Substitutions in a nanobody directed at endoribonuclease L-PSP

The target is endoribonuclease L-PSP from Pseudomonadota: MSIKRFNSNSRLSGAVTFGELVFLSGQVPGDSRDAAGQTAEVLAKIDGLLAEAGSDKDHLLSATIYLSDIGRDFAAMNEVWSQWLSPDMAPTRTTLQAQLARPEVLVEITVIATRR

The starting nanobody, numbered sequentially like the target, is: EVQLVESGGGVVQPGGSLRLSCAASGFTINNYIMSWVRQAPGKGPEWVSYIAGTIGYTRYADSVKGRFTISRDNSKNTLYLQMNSLRPEDTALYYCAKPKSLFNPFDIDLSSQGTLVTVSS

Computed backbone of the complex, before any changes:
Amino acid sequence: MSIKRFNSNSRLSGAVTFGELVFLSGQVPGDSRDAAGQTAEVLAKIDGLLAEAGSDKDHLLSATIYLSDIGRDFAAMNEVWSQWLSPDMAPTRTTLQAQLARPEVLVEITVIATRR
Amino acid sequence: EVQLVESGGGVVQPGGSLRLSCAASGFTINNYIMSWVRQAPGKGPEWVSYIAGTIGYTRYADSVKGRFTISRDNSKNTLYLQMNSLRPEDTALYYCAKPKSLFNPFDIDLSSQGTLVTVSS
Repeated sequence: MSIKRFNSNSRLSGAVTFGELVFLSGQVPGDSRDAAGQTAEVLAKIDGLLAEAGSDKDHLLSATIYLSDIGRDFAAMNEVWSQWLSPDMAPTRTTLQAQLARPEVLVEITVIATRR
Repeated sequence: EVQLVESGGGVVQPGGSLRLSCAASGFTINNYIMSWVRQAPGKGPEWVSYIAGTIGYTRYADSVKGRFTISRDNSKNTLYLQMNSLRPEDTALYYCAKPKSLFNPFDIDLSSQGTLVTVSS
């Protein structure tokens, strides 16, 4: 099996495939100022990376969601996440609070998927 | 084989409306961030709006908020910009783009050639 890398720079790859497995780096939002908008931006980046790697959101295996303030932002994040998923296609999921790279970043998401 | 082709530009009086279309081939727009950018004569490019990902999240520049609406028709793989209440300052070359990043609208993976919108009496 070969390793393929997508959206790479000197420090990381946006996506890596190994056989049927697809691994994404944690995705951070764009310019949106609230958790709902930031979640939507992160999920849009994930959609694109999965497509480049021959996958999609219906082939997710696992997701880890990091929130800077879980008490404040869990509900807003979760509503957008649930809207994004197809029925009966939810991955395993862990959601936790963490200090993220910059104070304006409210949500970061990484996923593992399988190829189609 | 991958391209964006826009249409719908023209001359319109202040207060009028136009709808721009941008047909994509070679990729599925639903999976990506798709944007409209404009460039007025003698000025640098200005980001106008985007629609992003399978969820269809939208954002607008303050200068067009409430007047312009971005949308798409996934069955036609086509992006739209509905422009209402047009003003002379909306006069520009408009193009659609598939940017590499939401942070830099000029770091473009793919763009159309552009269509001129002129708002004058």

All structures and effects described here come from comparing computational predictions, and none is measured.

Round 1 introduces F103→E into the binder, and the variant outperforms the starting design in silico. F103 rests against target P29 and G30, whereas E103 forms a salt bridge with target K45. Pairing a carboxylate with this helical lysine appears to be worth more than the aromatic contact. The variant becomes the working design.

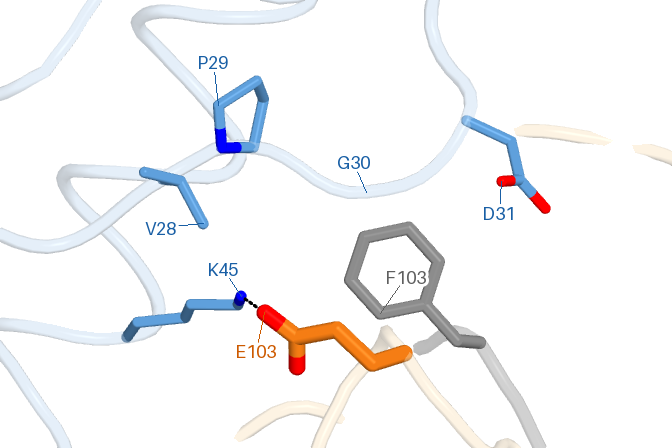
F103→E near target V28, P29, G30, D31 and K45, with the old side chain gray, the new one orange and target residues blue, as in all close-ups. Each close-up shows one of several predicted models, with close polar atoms joined by dashes; some don't hold up in repeat predictions, and the text doesn't count them.

In round 2, N31→L/Y57→H is predicted to bind far more weakly and is dropped. L31 preserves the backbone hydrogen bond to target G48 and the contact with A51. Y57 hydrogen-bonds to target S32 and lies along G37, A40 and E41, of which the smaller histidine retains only A40. This points to position 57, although neither substitution is tested alone.

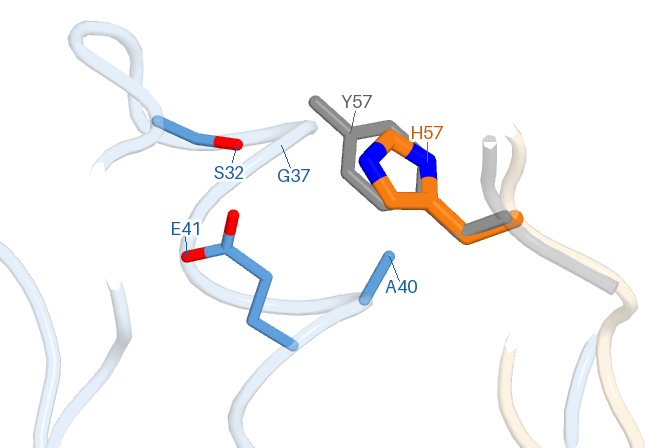
Y57→H with target S32, G37, A40 and E41.

Round 3 tests I55→S, which underperforms the working design by a wide margin in silico. I55 sits against V80, Q83 and W84 on a target helix, and the serine variant cannot be placed reliably on the target. A small hydroxyl side chain is probably a poor match for this largely nonpolar patch. I55 is retained.

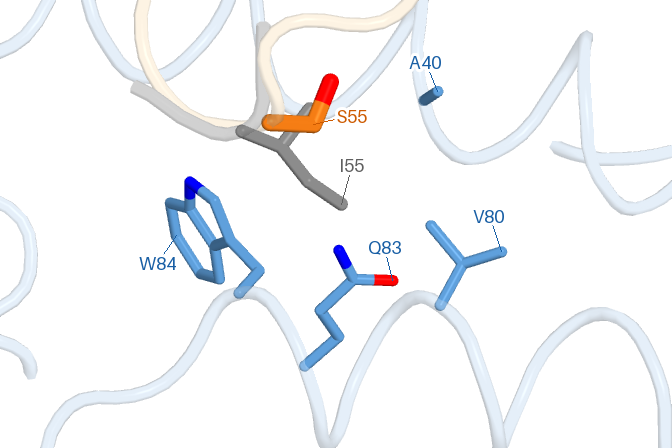
I55→S, overlaid on the earlier pose, with target A40, V80, Q83 and W84.

Round 4 combines I33→L/L102→P, and tighter binding is predicted. I33 only grazes target A44 and K45, and L33 has no consistent partner. L102 contacts target G30, E41 and K45, while P102 lies farther along the helix, against G48, L49 and E52. Binder E103 now makes a backbone hydrogen bond to target K45 and touches L49, and binder P105 meets target K45, although binder Y32 loses a hydrogen bond to target E52. Proline restricts the backbone and may reseat the loop, but its effect is not isolated. Both substitutions are carried forward.

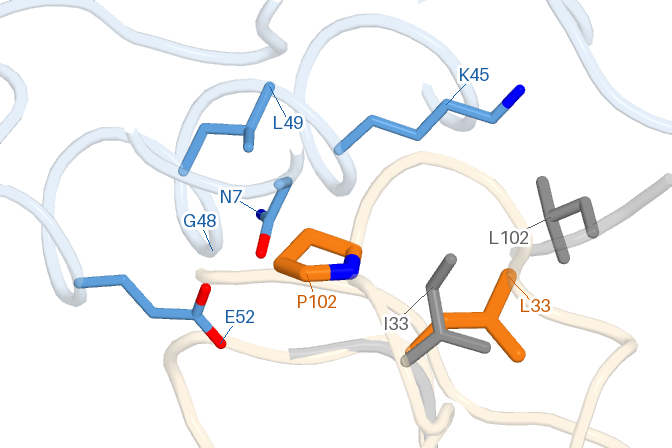
I33→L/L102→P, with the old binder overlaid on the new pose, near target N7, K45, G48, L49 and E52.

With Y32→F/E103→R in round 5, predicted binding is essentially unchanged. F32 touches target G48 as the tyrosine does. R103 keeps the backbone hydrogen bond to target K45 and the contact with L49, and also reaches N7 and G14. Binder S101 gains a hydrogen bond to target N7, while binder Y57 loses contact with target E41. Tolerance of the charge reversal suggests that position 103 need not be acidic in this loop arrangement. The working design stays as it is.

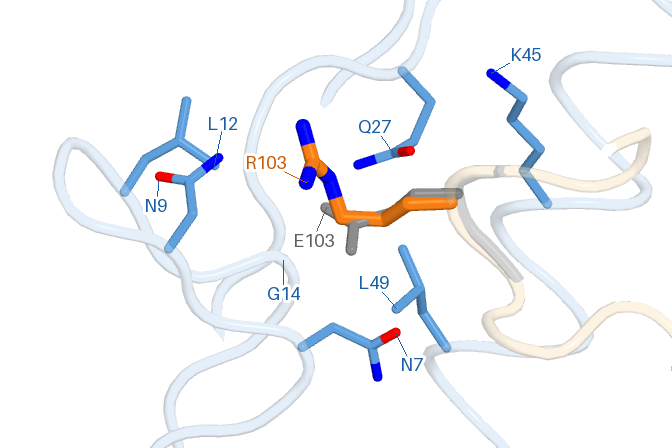
E103→R among target N7, N9, L12, G14, Q27, K45 and L49.

The round 6 substitution, T54→F, underperforms in silico and is not kept. T54 rests on target D47 and hydrogen-bonds to D47, K57 and W84, in addition to a backbone bond to D47. Phenylalanine keeps the backbone bond and leans on target K57, but it has no hydroxyl to serve these polar partners, which probably accounts for the loss.

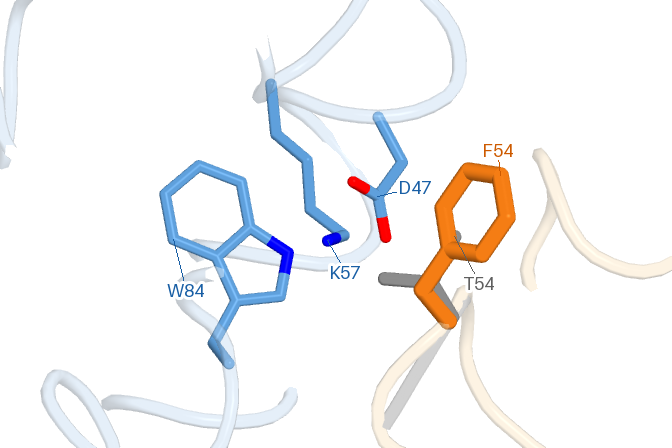
T54→F beside target D47, K57 and W84.

Round 7 pairs N31→Y/P102→S, giving a variant predicted to bind more weakly. Y31 makes the same contacts as asparagine. S102 leaves the proline's site on target G48, L49 and E52 and only brushes G30, E41 and K45. Binder E103 exchanges its backbone bond to target K45 and its L49 contact for a K45 salt bridge. Binder R59 gains a salt bridge with target D31, and binder Y50 no longer rests on target E41. The added ion pairs seem not to compensate for the lost packing, and the variant is set aside.

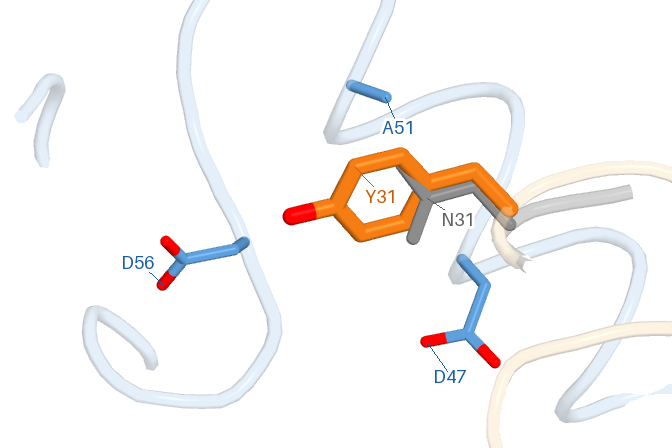
N31→Y with target D47, A51 and D56.

In round 8, Y57→N/K98→G greatly underperforms in silico and is discarded. No dependable binding mode emerges, so only the original contacts can be read. Y57 engages target S32, G37, A40 and E41, whereas K98 has only a marginal contact with target E52. Loss of the tyrosine is a plausible cause, though glycine at 98 could also loosen the loop that follows it.

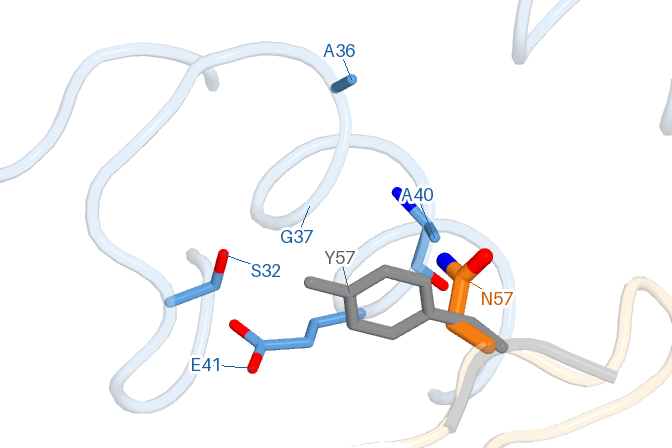
Y57→N, overlaid on the earlier pose, with target S32, A36, G37, A40 and E41.

Round 9 makes Y32→Q/E103→W, for which much weaker binding is predicted. In the working design, Y32 lies on target G48 and E103 engages target K45 and L49, but the variant's placement is uncertain. Removing the ring at 32 or fitting a bulky indole at 103 might each be responsible. Neither is adopted.

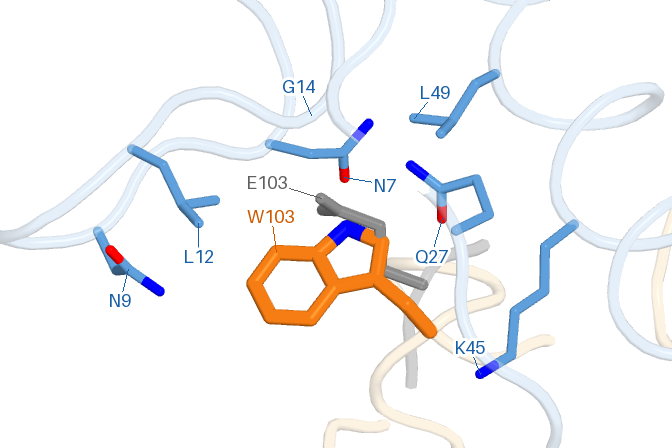
E103→W among target N7, N9, L12, G14, Q27, K45 and L49.

T54→N/F106→Y, in round 10, underperforms severely in silico and is rejected. N54 still bonds to target D47 and touches K57, but the hydrogen bonds to target K57 and W84 disappear. Position 106 remains peripheral, skimming target G30 and D31 as phenylalanine and only D31 as tyrosine. New contacts from binder I55 to target A40 and from binder P102 to target K45 do not rescue the variant. Together with round 6, this suggests that position 54 depends on threonine's geometry as well as its polarity.

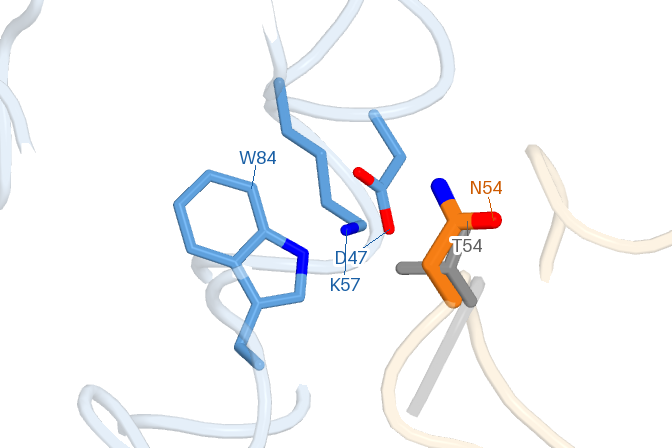
T54→N beside target D47, K57 and W84.

Round 11 tests Y57→K/F106→H, and the variant is predicted to bind much more weakly. It has no well-defined position on the target and is dropped. Because F106 makes only glancing contact with target G30 and D31, the likelier cause is at binder position 57. A flexible lysine, even near the acidic target E41, may be unable to replace a ring lying along target G37 and A40.

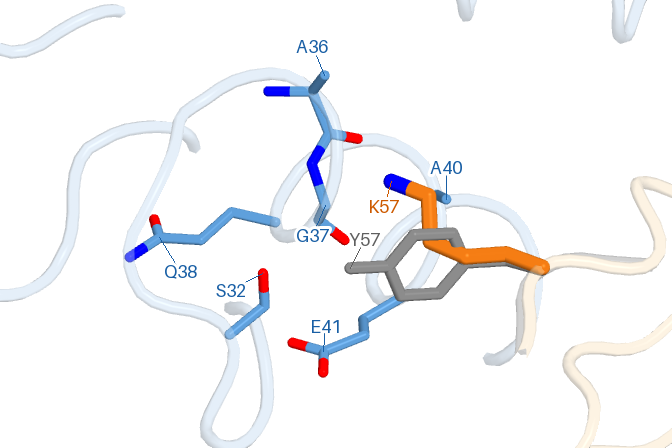
Y57→K, overlaid on the earlier pose, with target S32, A36, G37, Q38, A40 and E41.

In round 12, G53→L/R59→Y markedly underperforms the working design in silico, and no reliable complex is obtained. G53 lies just within reach of target A44 and D47, where a leucine may not fit. R59 touches target S32 and forms a salt bridge with target E41, which neutral tyrosine cannot reproduce. Either change could explain the result, and both are left behind.

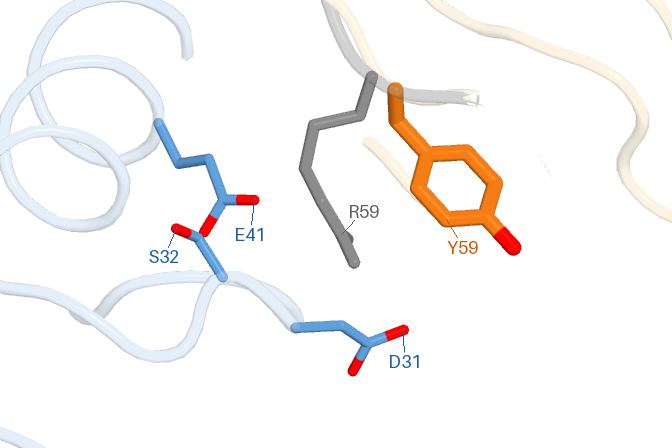
R59→Y, overlaid on the earlier pose, with target D31, S32 and E41.

Round 13 introduces A52→I/N104→S, and predicted binding is far weaker. Position 104 has no stable target contact in either form. A52 scarcely meets target A44, while I52 presses on A40, E41 and A44, and binder I55 adds contacts with target A40 and L43. However, binder N31 loses its backbone bond to target G48, and binder T54 loses its backbone bond to target D47 and its hydrogen bond to K57. The extra bulk seems to push the binder out of register with the helix. The pair is not kept.

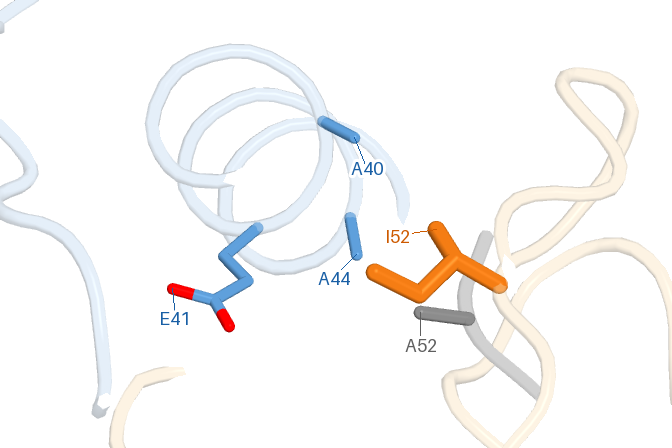
A52→I facing target A40, E41 and A44.

The round 14 variant, L33→I/E103→Q, outperforms the working design in silico. The restored I33 rests on target A44. Q103 keeps the backbone bond to target K45 and the contact with L49, and adds a hydrogen bond to the backbone of target G14. Hydrogen bonds also form from binder Y32 to target E52 and from binder S101 to target N7. Unlike a carboxylate, the glutamine amide can donate hydrogen bonds, which may suit this site, but the contributions of the two substitutions cannot be separated. Both enter the working design.

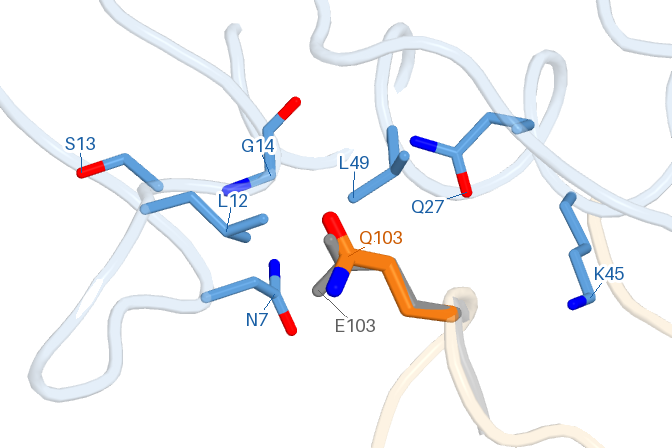
E103→Q among target N7, L12, S13, G14, Q27, K45 and L49.

In round 15, Y32→R/R59→H is predicted to bind far more weakly and is discarded. Neither new side chain holds a lasting contact with the target. The variant gives up Y32's contact with target G48 and hydrogen bond to E52, along with R59's contact with target S32 and salt bridge to E41. Binder N31 also comes away from target A51. Histidine, shorter and mostly uncharged, is probably a poor partner for the glutamate, though both positions may contribute.

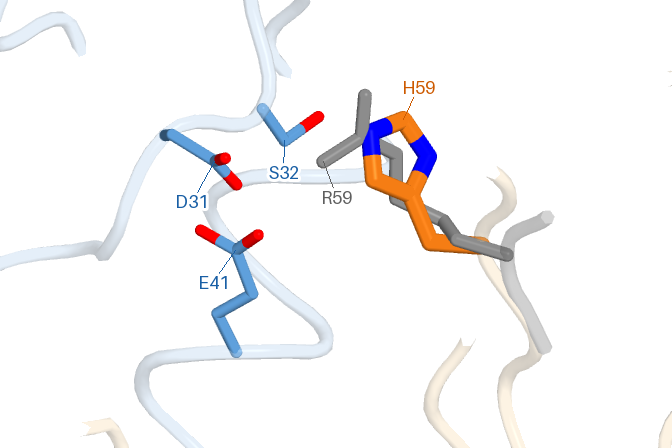
R59→H with target D31, S32 and E41.

Round 16 changes adjacent residues with T54→Y/I55→M, which underperforms heavily in silico. Y54 keeps the backbone bond to target D47 and lies against D47 and K57, but makes none of threonine's side-chain hydrogen bonds. M55 reaches target V80 and W84 but loses Q83. The tyrosine hydroxyl presumably sits too far from the backbone to stand in for that of threonine, and methionine may fit less snugly than isoleucine. The working design is unchanged.

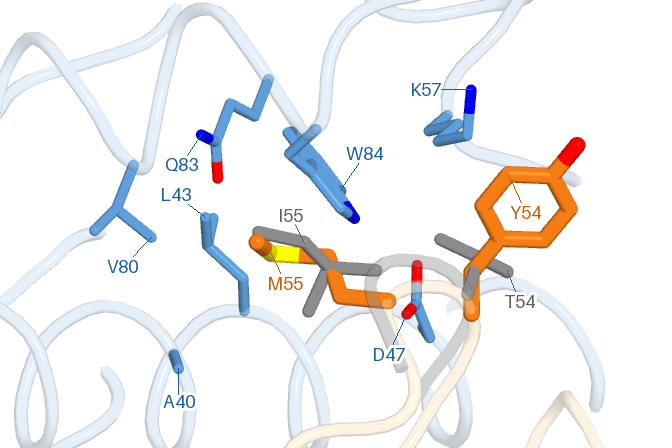
T54→Y/I55→M with target A40, L43, D47, K57, V80, Q83 and W84.

For I55→W/P102→S in round 17, the prediction is much weaker binding. W55 keeps the isoleucine's partners, target V80, Q83 and W84, and adds A40. S102 stays on target G48 and L49 and hydrogen-bonds to E52, while binder Q103 loses contact with target L49. These contacts do not explain so large a drop, although crowding by the indole or a more flexible loop could contribute. The variant is not adopted.

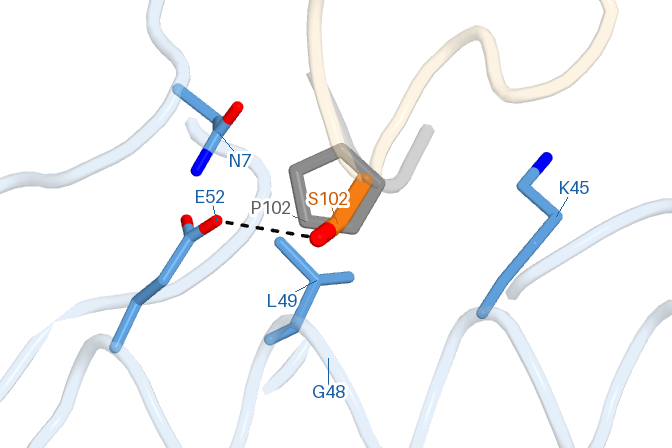
P102→S near target N7, K45, G48, L49 and E52.

The best design overall is that of round 14, which differs from the start by L102→P/F103→Q and is predicted to bind far more tightly, with a confidently modelled interface: EVQLVESGGGVVQPGGSLRLSCAASGFTINNYIMSWVRQAPGKGPEWVSYIAGTIGYTRYADSVKGRFTISRDNSKNTLYLQMNSLRPEDTALYYCAKPKSPQNPFDIDLSSQGTLVTVSS

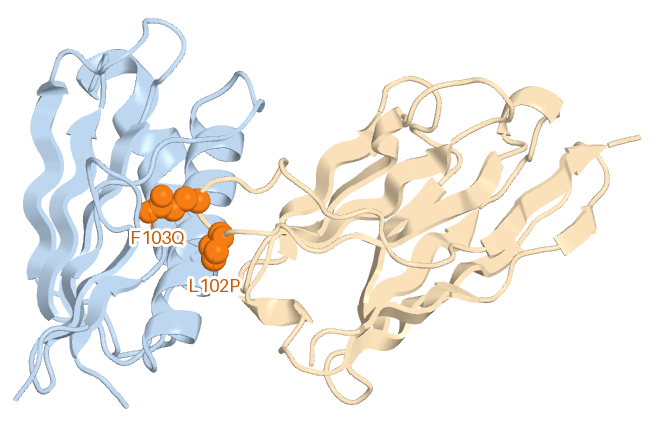
The whole final complex, with the target pale blue, the binder pale orange and the side chains that differ from the start as orange spheres.

The predictions favor a binder that follows the target helix from G37 to E52 closely. They prefer threonine at binder position 54, whose compact hydroxyl side chain bonds to target D47, K57 and W84, and a branched, medium-sized hydrophobe, isoleucine, at 55 against target V80, Q83 and W84. Near the start of the helix, they favor tyrosine at binder position 57 over target G37 and A40, with binder Y50 and the positively charged R59 engaging target E41. At the other end, the binder's N31 backbone and an aromatic ring at 32 meet target G48, and proline at 102 covers target G48, L49 and E52. Binder position 103 accepts long polar side chains, and the best design has glutamine there, reaching the backbone of target G14.

The predictions disfavor an aromatic ring at binder position 54 and serine at 55. Less certainly, because the evidence comes from paired substitutions, they also disfavor added bulk at 52, 53 or 55 and replacement of Y57, R59 or P102. Extra contacts are not expected to help when they come at the cost of the hydrogen bonds to target D47, G48 and K57.